The target is 2-C-methyl-D-erythritol 4-phosphate cytidylyltransferase from the PVC group of bacteria.

Target sequence: MFNGHKVGALLLMGGRGERFCSQVPKQFALLGGKPLYRYALHTFLQTGFFDQIVLVCHPDWMEMVRGEEGVCVVEGGATRQKSSFLGVAAFSPMPDFVLIHDAVRPFVTKEIVERNLHAVIAGGAVDTCIPSADTLVFAPGKEKVQSIPNREDFLRGQTPQTFRLSWLLEAQNKAEQEGICNASDDCHLLLNAGFPVSVVRGSEENIKVTVDFDLVIAEALMQNRQISC

Starting nanobody, numbered sequentially rather than by an antibody scheme: QVQLQESGGGLVQPGGSLRLSCAASGFTKSIVNMRWYRQAPGEEREFVAFINAKGDRTNYADSVKGRFTISRDNGKNTLYLQMNSLKPEDTAVYFCVAFVYFGPFSWGQGTQVTVSS

Predicted structure:
Amino acid sequence: MFNGHKVGALLLMGGRGERFCSQVPKQFALLGGKPLYRYALHTFLQTGFFDQIVLVCHPDWMEMVRGEEGVCVVEGGATRQKSSFLGVAAFSPMPDFVLIHDAVRPFVTKEIVERNLHAVIAGGAVDTCIPSADTLVFAPGKEKVQSIPNREDFLRGQTPQTFRLSWLLEAQNKAEQEGICNASDDCHLLLNAGFPVSVVRGSEENIKVTVDFDLVIAEALMQNRQISC
Amino acid sequence: QVQLQESGGGLVQPGGSLRLSCAASGFTKSIVNMRWYRQAPGEEREFVAFINAKGDRTNYADSVKGRFTISRDNGKNTLYLQMNSLKPEDTAVYFCVAFVYFGPFSWGQGTQVTVSS
């Protein structure tokens, strides 16, 4: 329950994944002795806002999440788009709103969750974004710079992304009917279906752990947050 | 397309039992999970029960937990709702619902359940 609305959280564990040196996918890599996915999961549980939490996990890794308390674990599909759909399908009963988050973003905060939930009630679809610190370069084919757009007109997308469930279901159905089968995020699908998407402020610390170096950064951030708290 | 046909509704006394059935036909391989919903006159449809495709995960509304059992028959594409210890407040039209890949919910036509003394 959040402000009288039923809300669900969907944690996308990723696909089969590239293995780190420890021969496990990055969402199971240890950070401070805990798997990465448990940081975001713990934050969601600690908010007390979510009526249901669904973990979407690749079939190969279901054993590693068996018995996880406070969540419903379901098998994912071949793409992020299919996994998002299968996760939404697992809610029972269906919530009014669903917050979708990548498990490899361990440092999502209660404040980012609250911004998403407030904005989705008002606007129906929400993307968590930050400004770019770097110049953006438009270079089709990646060999020559064609233009350098005004950086202030662009944002870097993160998760969570939060949606009115009926809008998300309609957008997912429309995408499938149109042959869109490998979208990188759900906000793309909402825009394709003609729904507006609002922006809320993310965090520079809400990093995505994708390679071994990102885990070094995550360790430093975890230690710094503990000192600052 | 998935087509759903409910049966087994009727009039029953308080404390009685009914078993609802729902036959699924058409492209049934698209079914991700199945549900029962109900609607009393002048009210919104409400969730009753859920079962996944494998049949190994179920969930119930608090108002029916312990009294109702959702199940499905392997190979027959049939969903069931066993309703025990029926109460007057269970009076409603009961809908079989399929959540399908890349489609909206597929709804049956409904079957009337009336619990009266």

Every structure and outcome here comes from computation, with nothing measured in an assay.

Q: Does the nanobody gain or lose affinity with F99I, Y101I, F102Y and F105A?

A: It is predicted to lose a great deal, so the starting design remains the current lead. These aromatic residues in the binder's CDR3 loop cover the target's Lys82, Phe85, Leu86, Ala89, Met94, Leu169 and Glu176. The mutant cannot be placed reliably on the target, perhaps because removing three rings leaves this largely hydrophobic surface poorly filled.

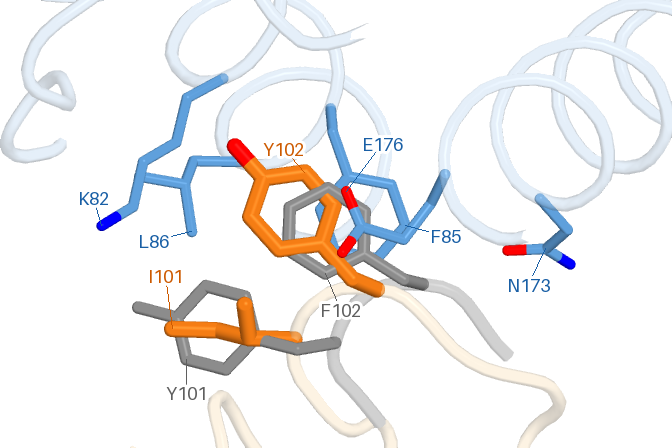
F102Y and Y101I near target Lys82, Phe85, Leu86 and Glu176, with old side chains gray, new ones orange and target residues blue. Throughout, dashed lines are the polar contacts of just the one model drawn; the text follows the consensus of the predictions, so the two can differ.

Q: Is the nanobody a worse binder than the current lead after N33D and P104R?

A: Yes, predicted binding is far worse. In the lead, CDR1's Asn33 hydrogen-bonds to the backbone of target Ala89, while CDR3's Pro104 only grazes target Asn173. Aspartate lacks asparagine's donor group, which might explain why no dependable complex emerges, though either substitution could be responsible.

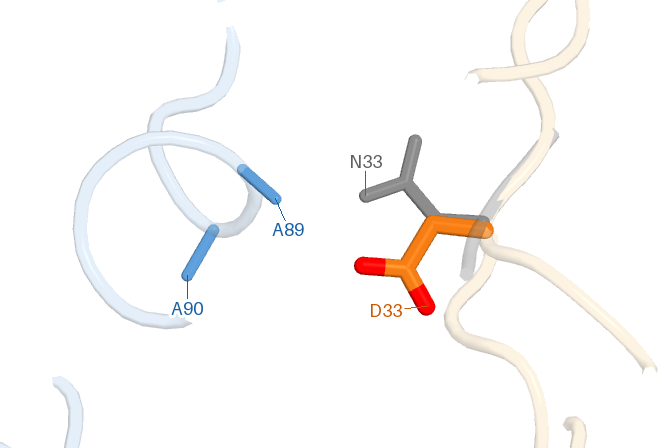
N33D overlaid on the lead's pose, beside target Ala89 and Ala90.

Q: Are R35H, N59D, Y101K and G103S together predicted to strengthen or weaken binding?

A: They are predicted to weaken it severely. The lead's Arg35, in CDR1, bonds to the target backbone at Ala89 and Phe91, and its Asn59, in CDR2, bonds to target Ser92. The mutant alters both, along with CDR3 residues touching target Phe85, Leu86 and Asn173. Its placement is uncertain, and no single cause stands out.

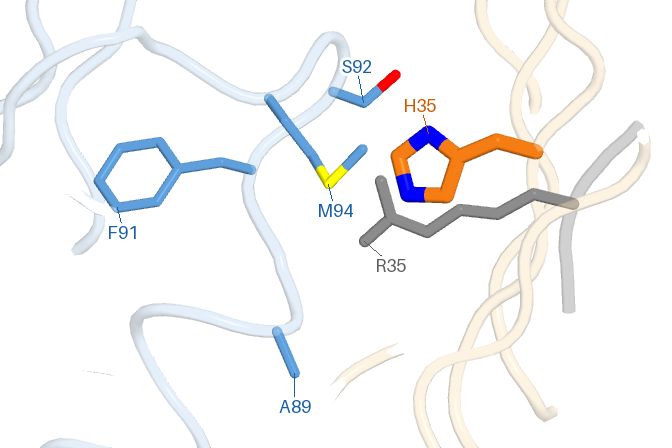
R35H with target Ala89, Phe91, Ser92 and Met94.

Q: True or false: with N59L and P104T, the nanobody no longer binds as well as the current lead?

A: True, it is expected to bind much less well. Binder Asn59 hydrogen-bonds to both the backbone and side chain of target Ser92, which a leucine side chain cannot do. That seems a likelier reason for the unresolved binding mode than replacing the binder's lightly engaged Pro104, but the two are not separated here.

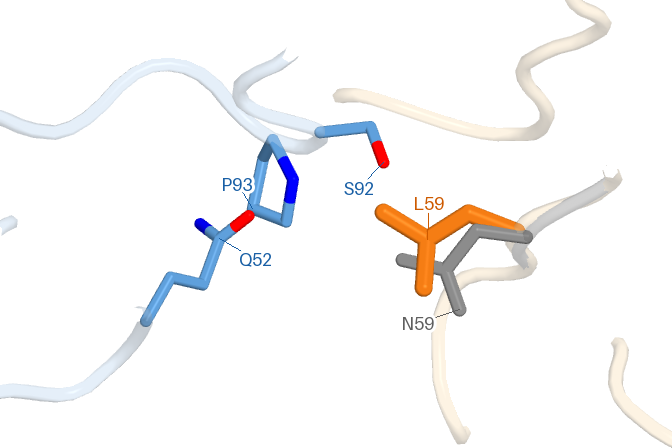
N59L overlaid on the lead's pose, near target Ser92 and Pro93.

Q: Is the combination V32Q, R57K, F102R and G103A affinity-enhancing, affinity-reducing or affinity-neutral?

A: Strongly affinity-reducing in the prediction, with no convincing fit. The lead's Arg57, in CDR2, lies against target Cys72 and bonds to the backbone of target Ala90, and lysine may not reproduce that geometry. Replacing binder Phe102 with arginine could also put a positive charge uncomfortably near target Lys82.

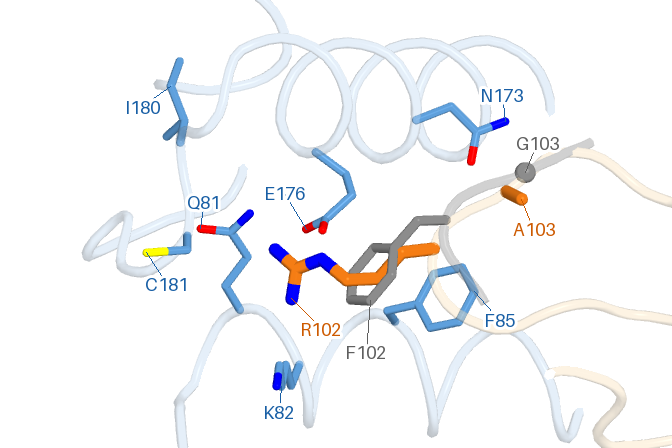
F102R and G103A overlaid on the lead's pose, near target Lys82, Phe85, Asn173 and Glu176.

Q: Would Y101L and F102H disrupt binding?

A: No, modelled binding looks about the same, and the lead is kept. Binder Leu101 gives up tyrosine's contact with target Phe85, but still meets Leu86 and adds a backbone hydrogen bond to Lys82. Binder His102 only brushes that lysine. New contacts from the binder's Pro104 and Phe105 to target Gln177 and Asn173 may offset the losses.

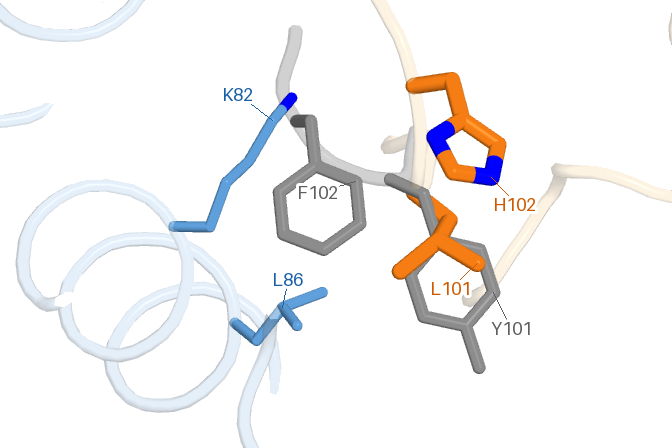
Y101L and F102H beside target Lys82 and Leu86, with the old binder overlaid on the new pose.

Q: Does a mutant carrying R35F and P104H gain or lose affinity?

A: Its computed affinity falls sharply, and it finds no clear position on the target. Phenylalanine might mimic binder Arg35's packing against target Met94, but cannot supply its hydrogen bonds to the target backbone. That is a plausible cause, although P104H may contribute.

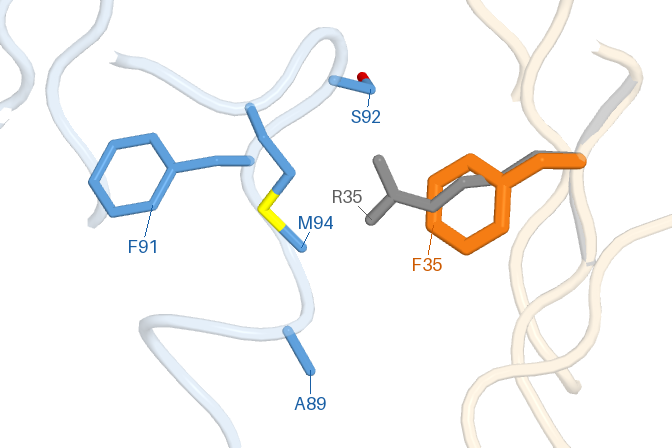
R35F overlaid on the lead's pose, with target Ala89, Phe91, Ser92 and Met94.

Q: Does P104Q make a worse binder than the current lead?

A: No, it is predicted to bind about the same, and the lead stays. Glutamine, like proline, only skims target Asn173, while a few contacts come and go elsewhere. This CDR3 position appears tolerant, suggesting that the earlier mutants involving it suffer mainly from their other substitutions.

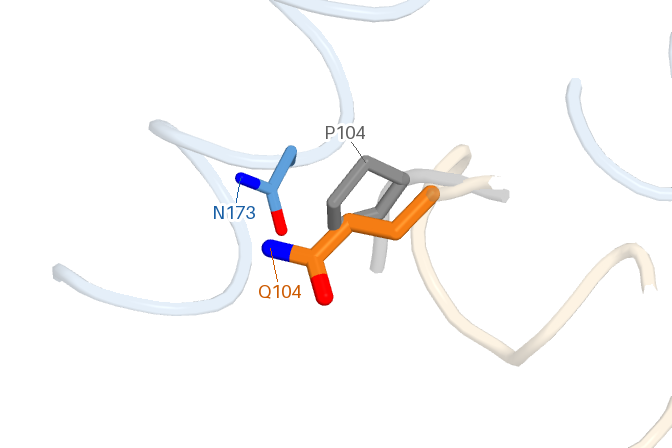
P104Q beside target Asn173.

Q: Are V100T and G103P predicted to strengthen or weaken binding?

A: They are predicted to strengthen it, and both enter the current lead. Binder Thr100 touches target Phe85 as lightly as valine does. Binder Pro103 loses glycine's backbone hydrogen bond to target Asn173 and makes no consistent contact. Their neighbours gain, however: Tyr101 now meets target Lys82, and Phe102 meets target Asn173. The pair may therefore help by shaping or stiffening CDR3.

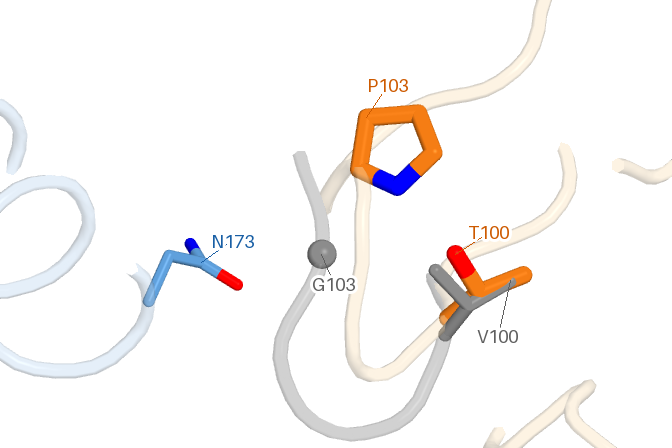
V100T and G103P with target Asn173.

Q: True or false: with N33Y, the nanobody no longer binds as well as the current lead?

A: True, predicted binding is far weaker, with no trustworthy arrangement of the two proteins. Binder Asn33 sits close enough to hydrogen-bond to the backbone of target Ala89. A tyrosine ring is probably too bulky for this close approach to the helix.

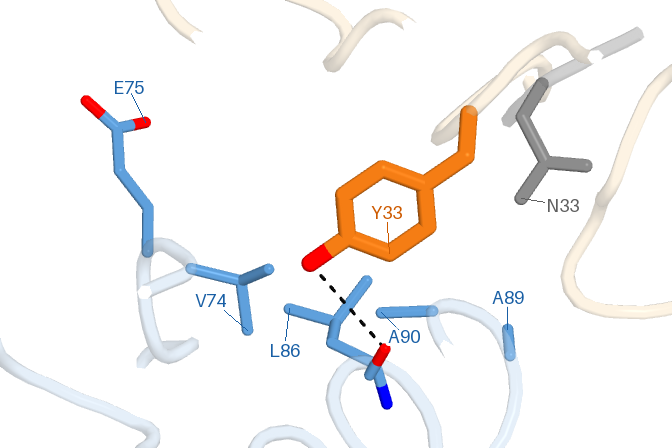
N33Y among target Val74, Glu75, Leu86, Ala89 and Ala90.

Q: Do R35I, N59T, T100I and Y101K together count as affinity-enhancing, affinity-reducing or affinity-neutral?

A: Affinity-reducing, by a large computed margin. The lead's Arg35 and Asn59 hydrogen-bond along target Ala89, Phe91 and Ser92, while its Tyr101 rests on target Lys82, Phe85 and Leu86. Disturbing the polar and hydrophobic patches at once may be why the mutant has no well-defined placement.

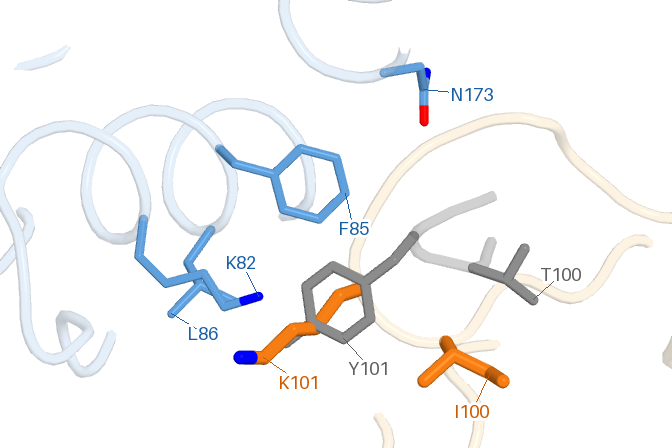
Y101K and T100I overlaid on the lead's pose, near target Lys82, Phe85, Leu86 and Asn173.

Q: Would F102P disrupt binding?

A: No, it enhances predicted binding and is carried forward. In the outgoing lead, Phe102 leans on target Asn173 and Gln177. Proline instead sits against target Glu176, and binder Tyr101 gains packing and a hydrogen bond with that same glutamate. Consecutive prolines may hold CDR3 in a useful turn, outweighing the contacts that binder Phe99 and Phe105 lose with target Phe85 and Met94.

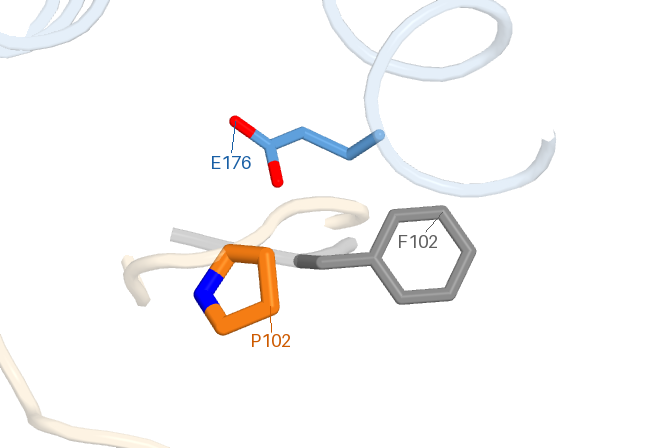
F102P beside target Glu176, with the old binder overlaid on the new pose.

Q: Does the nanobody gain or lose affinity with N33S, F99L, P104R and F105L?

A: It gains predicted affinity, and all four substitutions join the current lead. Binder Ser33 preserves the hydrogen bond to target Ala89, and binder Arg104 stays peripheral. The two leucine positions effectively trade partners: Leu99 leaves target Met94 for Phe85 and Leu169 while keeping Ala89, and Leu105 moves from target Phe85 and Leu169 to Met94.

Smaller side chains may allow a closer fit, though none can be credited alone. Binder Arg35 also gains a bond to the backbone of target Ser92 as binder Asn59 loses one, and the salt bridge from binder Lys54 to target Glu75 disappears.

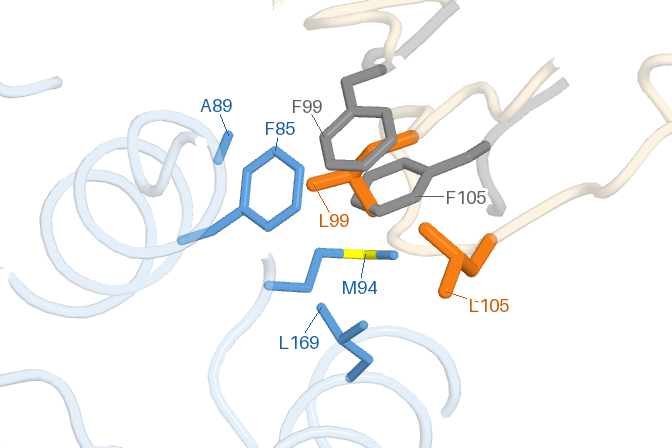
F99L and F105L with target Phe85, Ala89, Met94 and Leu169.

Q: Is the nanobody a worse binder after F50Y, R57I, N59L and L105M?

A: Yes, it is modelled as far worse. In CDR2, Tyr50 keeps target Ser92 but loses phenylalanine's contacts with Ala90 and Phe91. Binder Ile57 loses arginine's hold on target Cys72 and Ala90, and binder Leu59 drops the hydrogen bond to target Ser92. Binder Met105 still reaches target Met94, so the damage probably lies in CDR2.

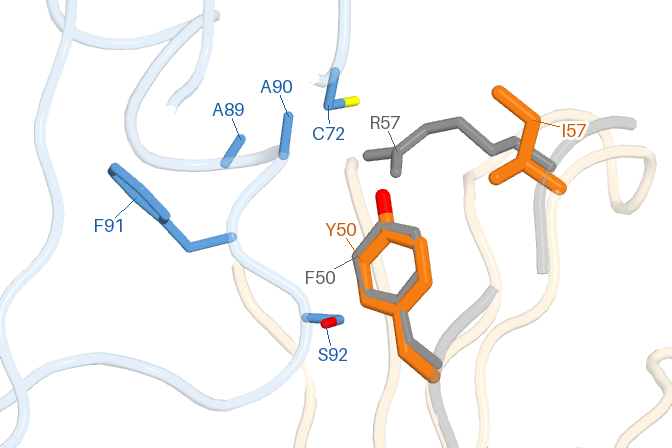
F50Y and R57I near target Cys72, Ala90, Phe91 and Ser92.

Q: Are S33P and L105Q predicted to strengthen or weaken binding?

A: They are predicted to weaken it, so neither is kept. Binder Pro33 touches target Ala89 but cannot donate serine's hydrogen bond. Binder Gln105 makes only glancing contact with target Met94, a hydrophobic partner that probably suits leucine better. Either loss could matter.

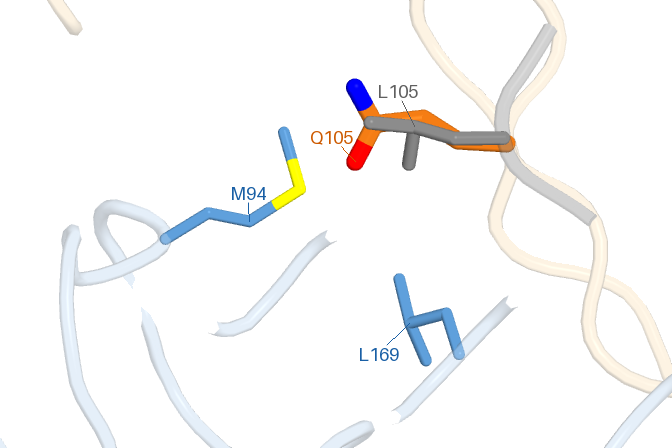
L105Q with target Met94 and Leu169.

Q: True or false: with F50M, the nanobody no longer binds as well as the current lead?

A: True, it is expected to bind far less well. The ring of binder Phe50 spans target Ala90, Phe91 and Ser92, whereas methionine reaches only the serine. The binder's Ser33 and Arg35 also lose hydrogen bonds to the target backbone, though its Asn59 regains one. A flat ring may seat this stretch of the target in a way that a flexible chain cannot.

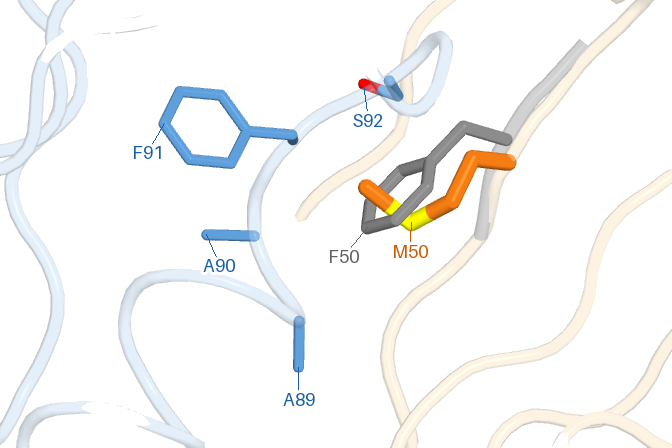
F50M with target Ala89, Ala90, Phe91 and Ser92.

Q: Is the combination S33W, P102L, P103S and R104V affinity-enhancing, affinity-reducing or affinity-neutral?

A: Heavily affinity-reducing by prediction, leaving no credible complex. In the current lead, Pro102 contacts target Glu176, and Pro103 by now nestles against target Phe85, Leu169, Gln172 and Asn173. Replacing both may loosen CDR3, while tryptophan at binder position 33 probably crowds the helix, as suspected for tyrosine.

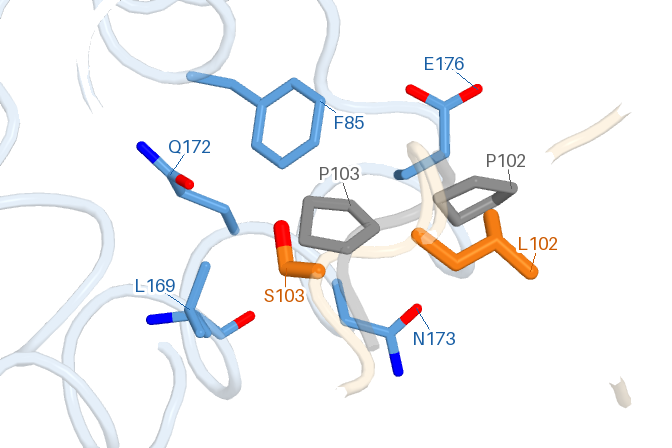
P103S and P102L overlaid on the lead's pose, with target Phe85, Leu169, Gln172, Asn173 and Glu176.

The best design carries N33S, F99L, V100T, F102P, G103P, P104R and F105L. It is predicted to bind far better than the starting nanobody, with a confidently modelled interface.

Final sequence: QVQLQESGGGLVQPGGSLRLSCAASGFTKSIVSMRWYRQAPGEEREFVAFINAKGDRTNYADSVKGRFTISRDNGKNTLYLQMNSLKPEDTAVYFCVALTYPPRLSWGQGTQVTVSS

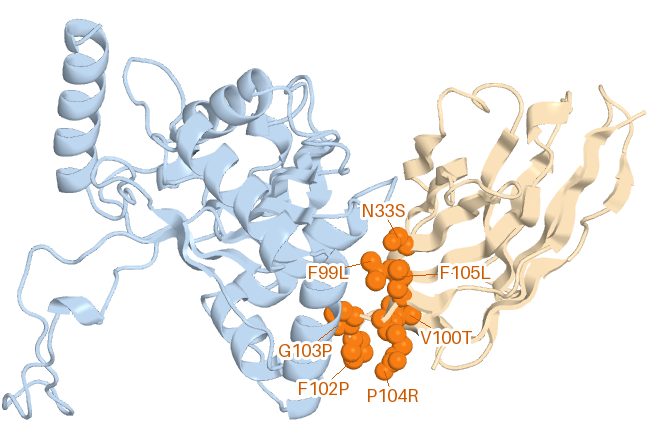
The final complex, with the target pale blue, the binder pale orange and side chains that differ from the start as orange spheres.

The predictions favor a binder that grips the target's helix end and loop, from Ala89 to Met94, largely through hydrogen bonds to its backbone. On the binder, that means a small donor at position 33 (serine or asparagine), arginines at 35 and 57, and Asn59 to meet the side chain of target Ser92. Binder Phe50 lies across this stretch, supported by the framework's Phe47 on target Ser92 and Pro93, and its Tyr37 and Trp107 on target Met94.

For the hydrophobic surface around target Phe85, Ala89, Met94 and Leu169, the favored binder offers Val32 and leucines at 99 and 105. Its Tyr101 combines packing with a hydrogen bond to target Glu176, and its prolines at 102 and 103 fit against the neighbouring helix. Binder position 104 appears permissive, and the salt bridge to target Glu75 seems dispensable.

The clearest things to avoid, each predicted from a single substitution, are a bulky ring at binder position 33 and methionine in place of binder Phe50. The combined mutants also argue, less directly, against removing the hydrogen bonds made by binder positions 33, 35, 57 and 59, placing lysine at 101, or making 105 tiny or polar.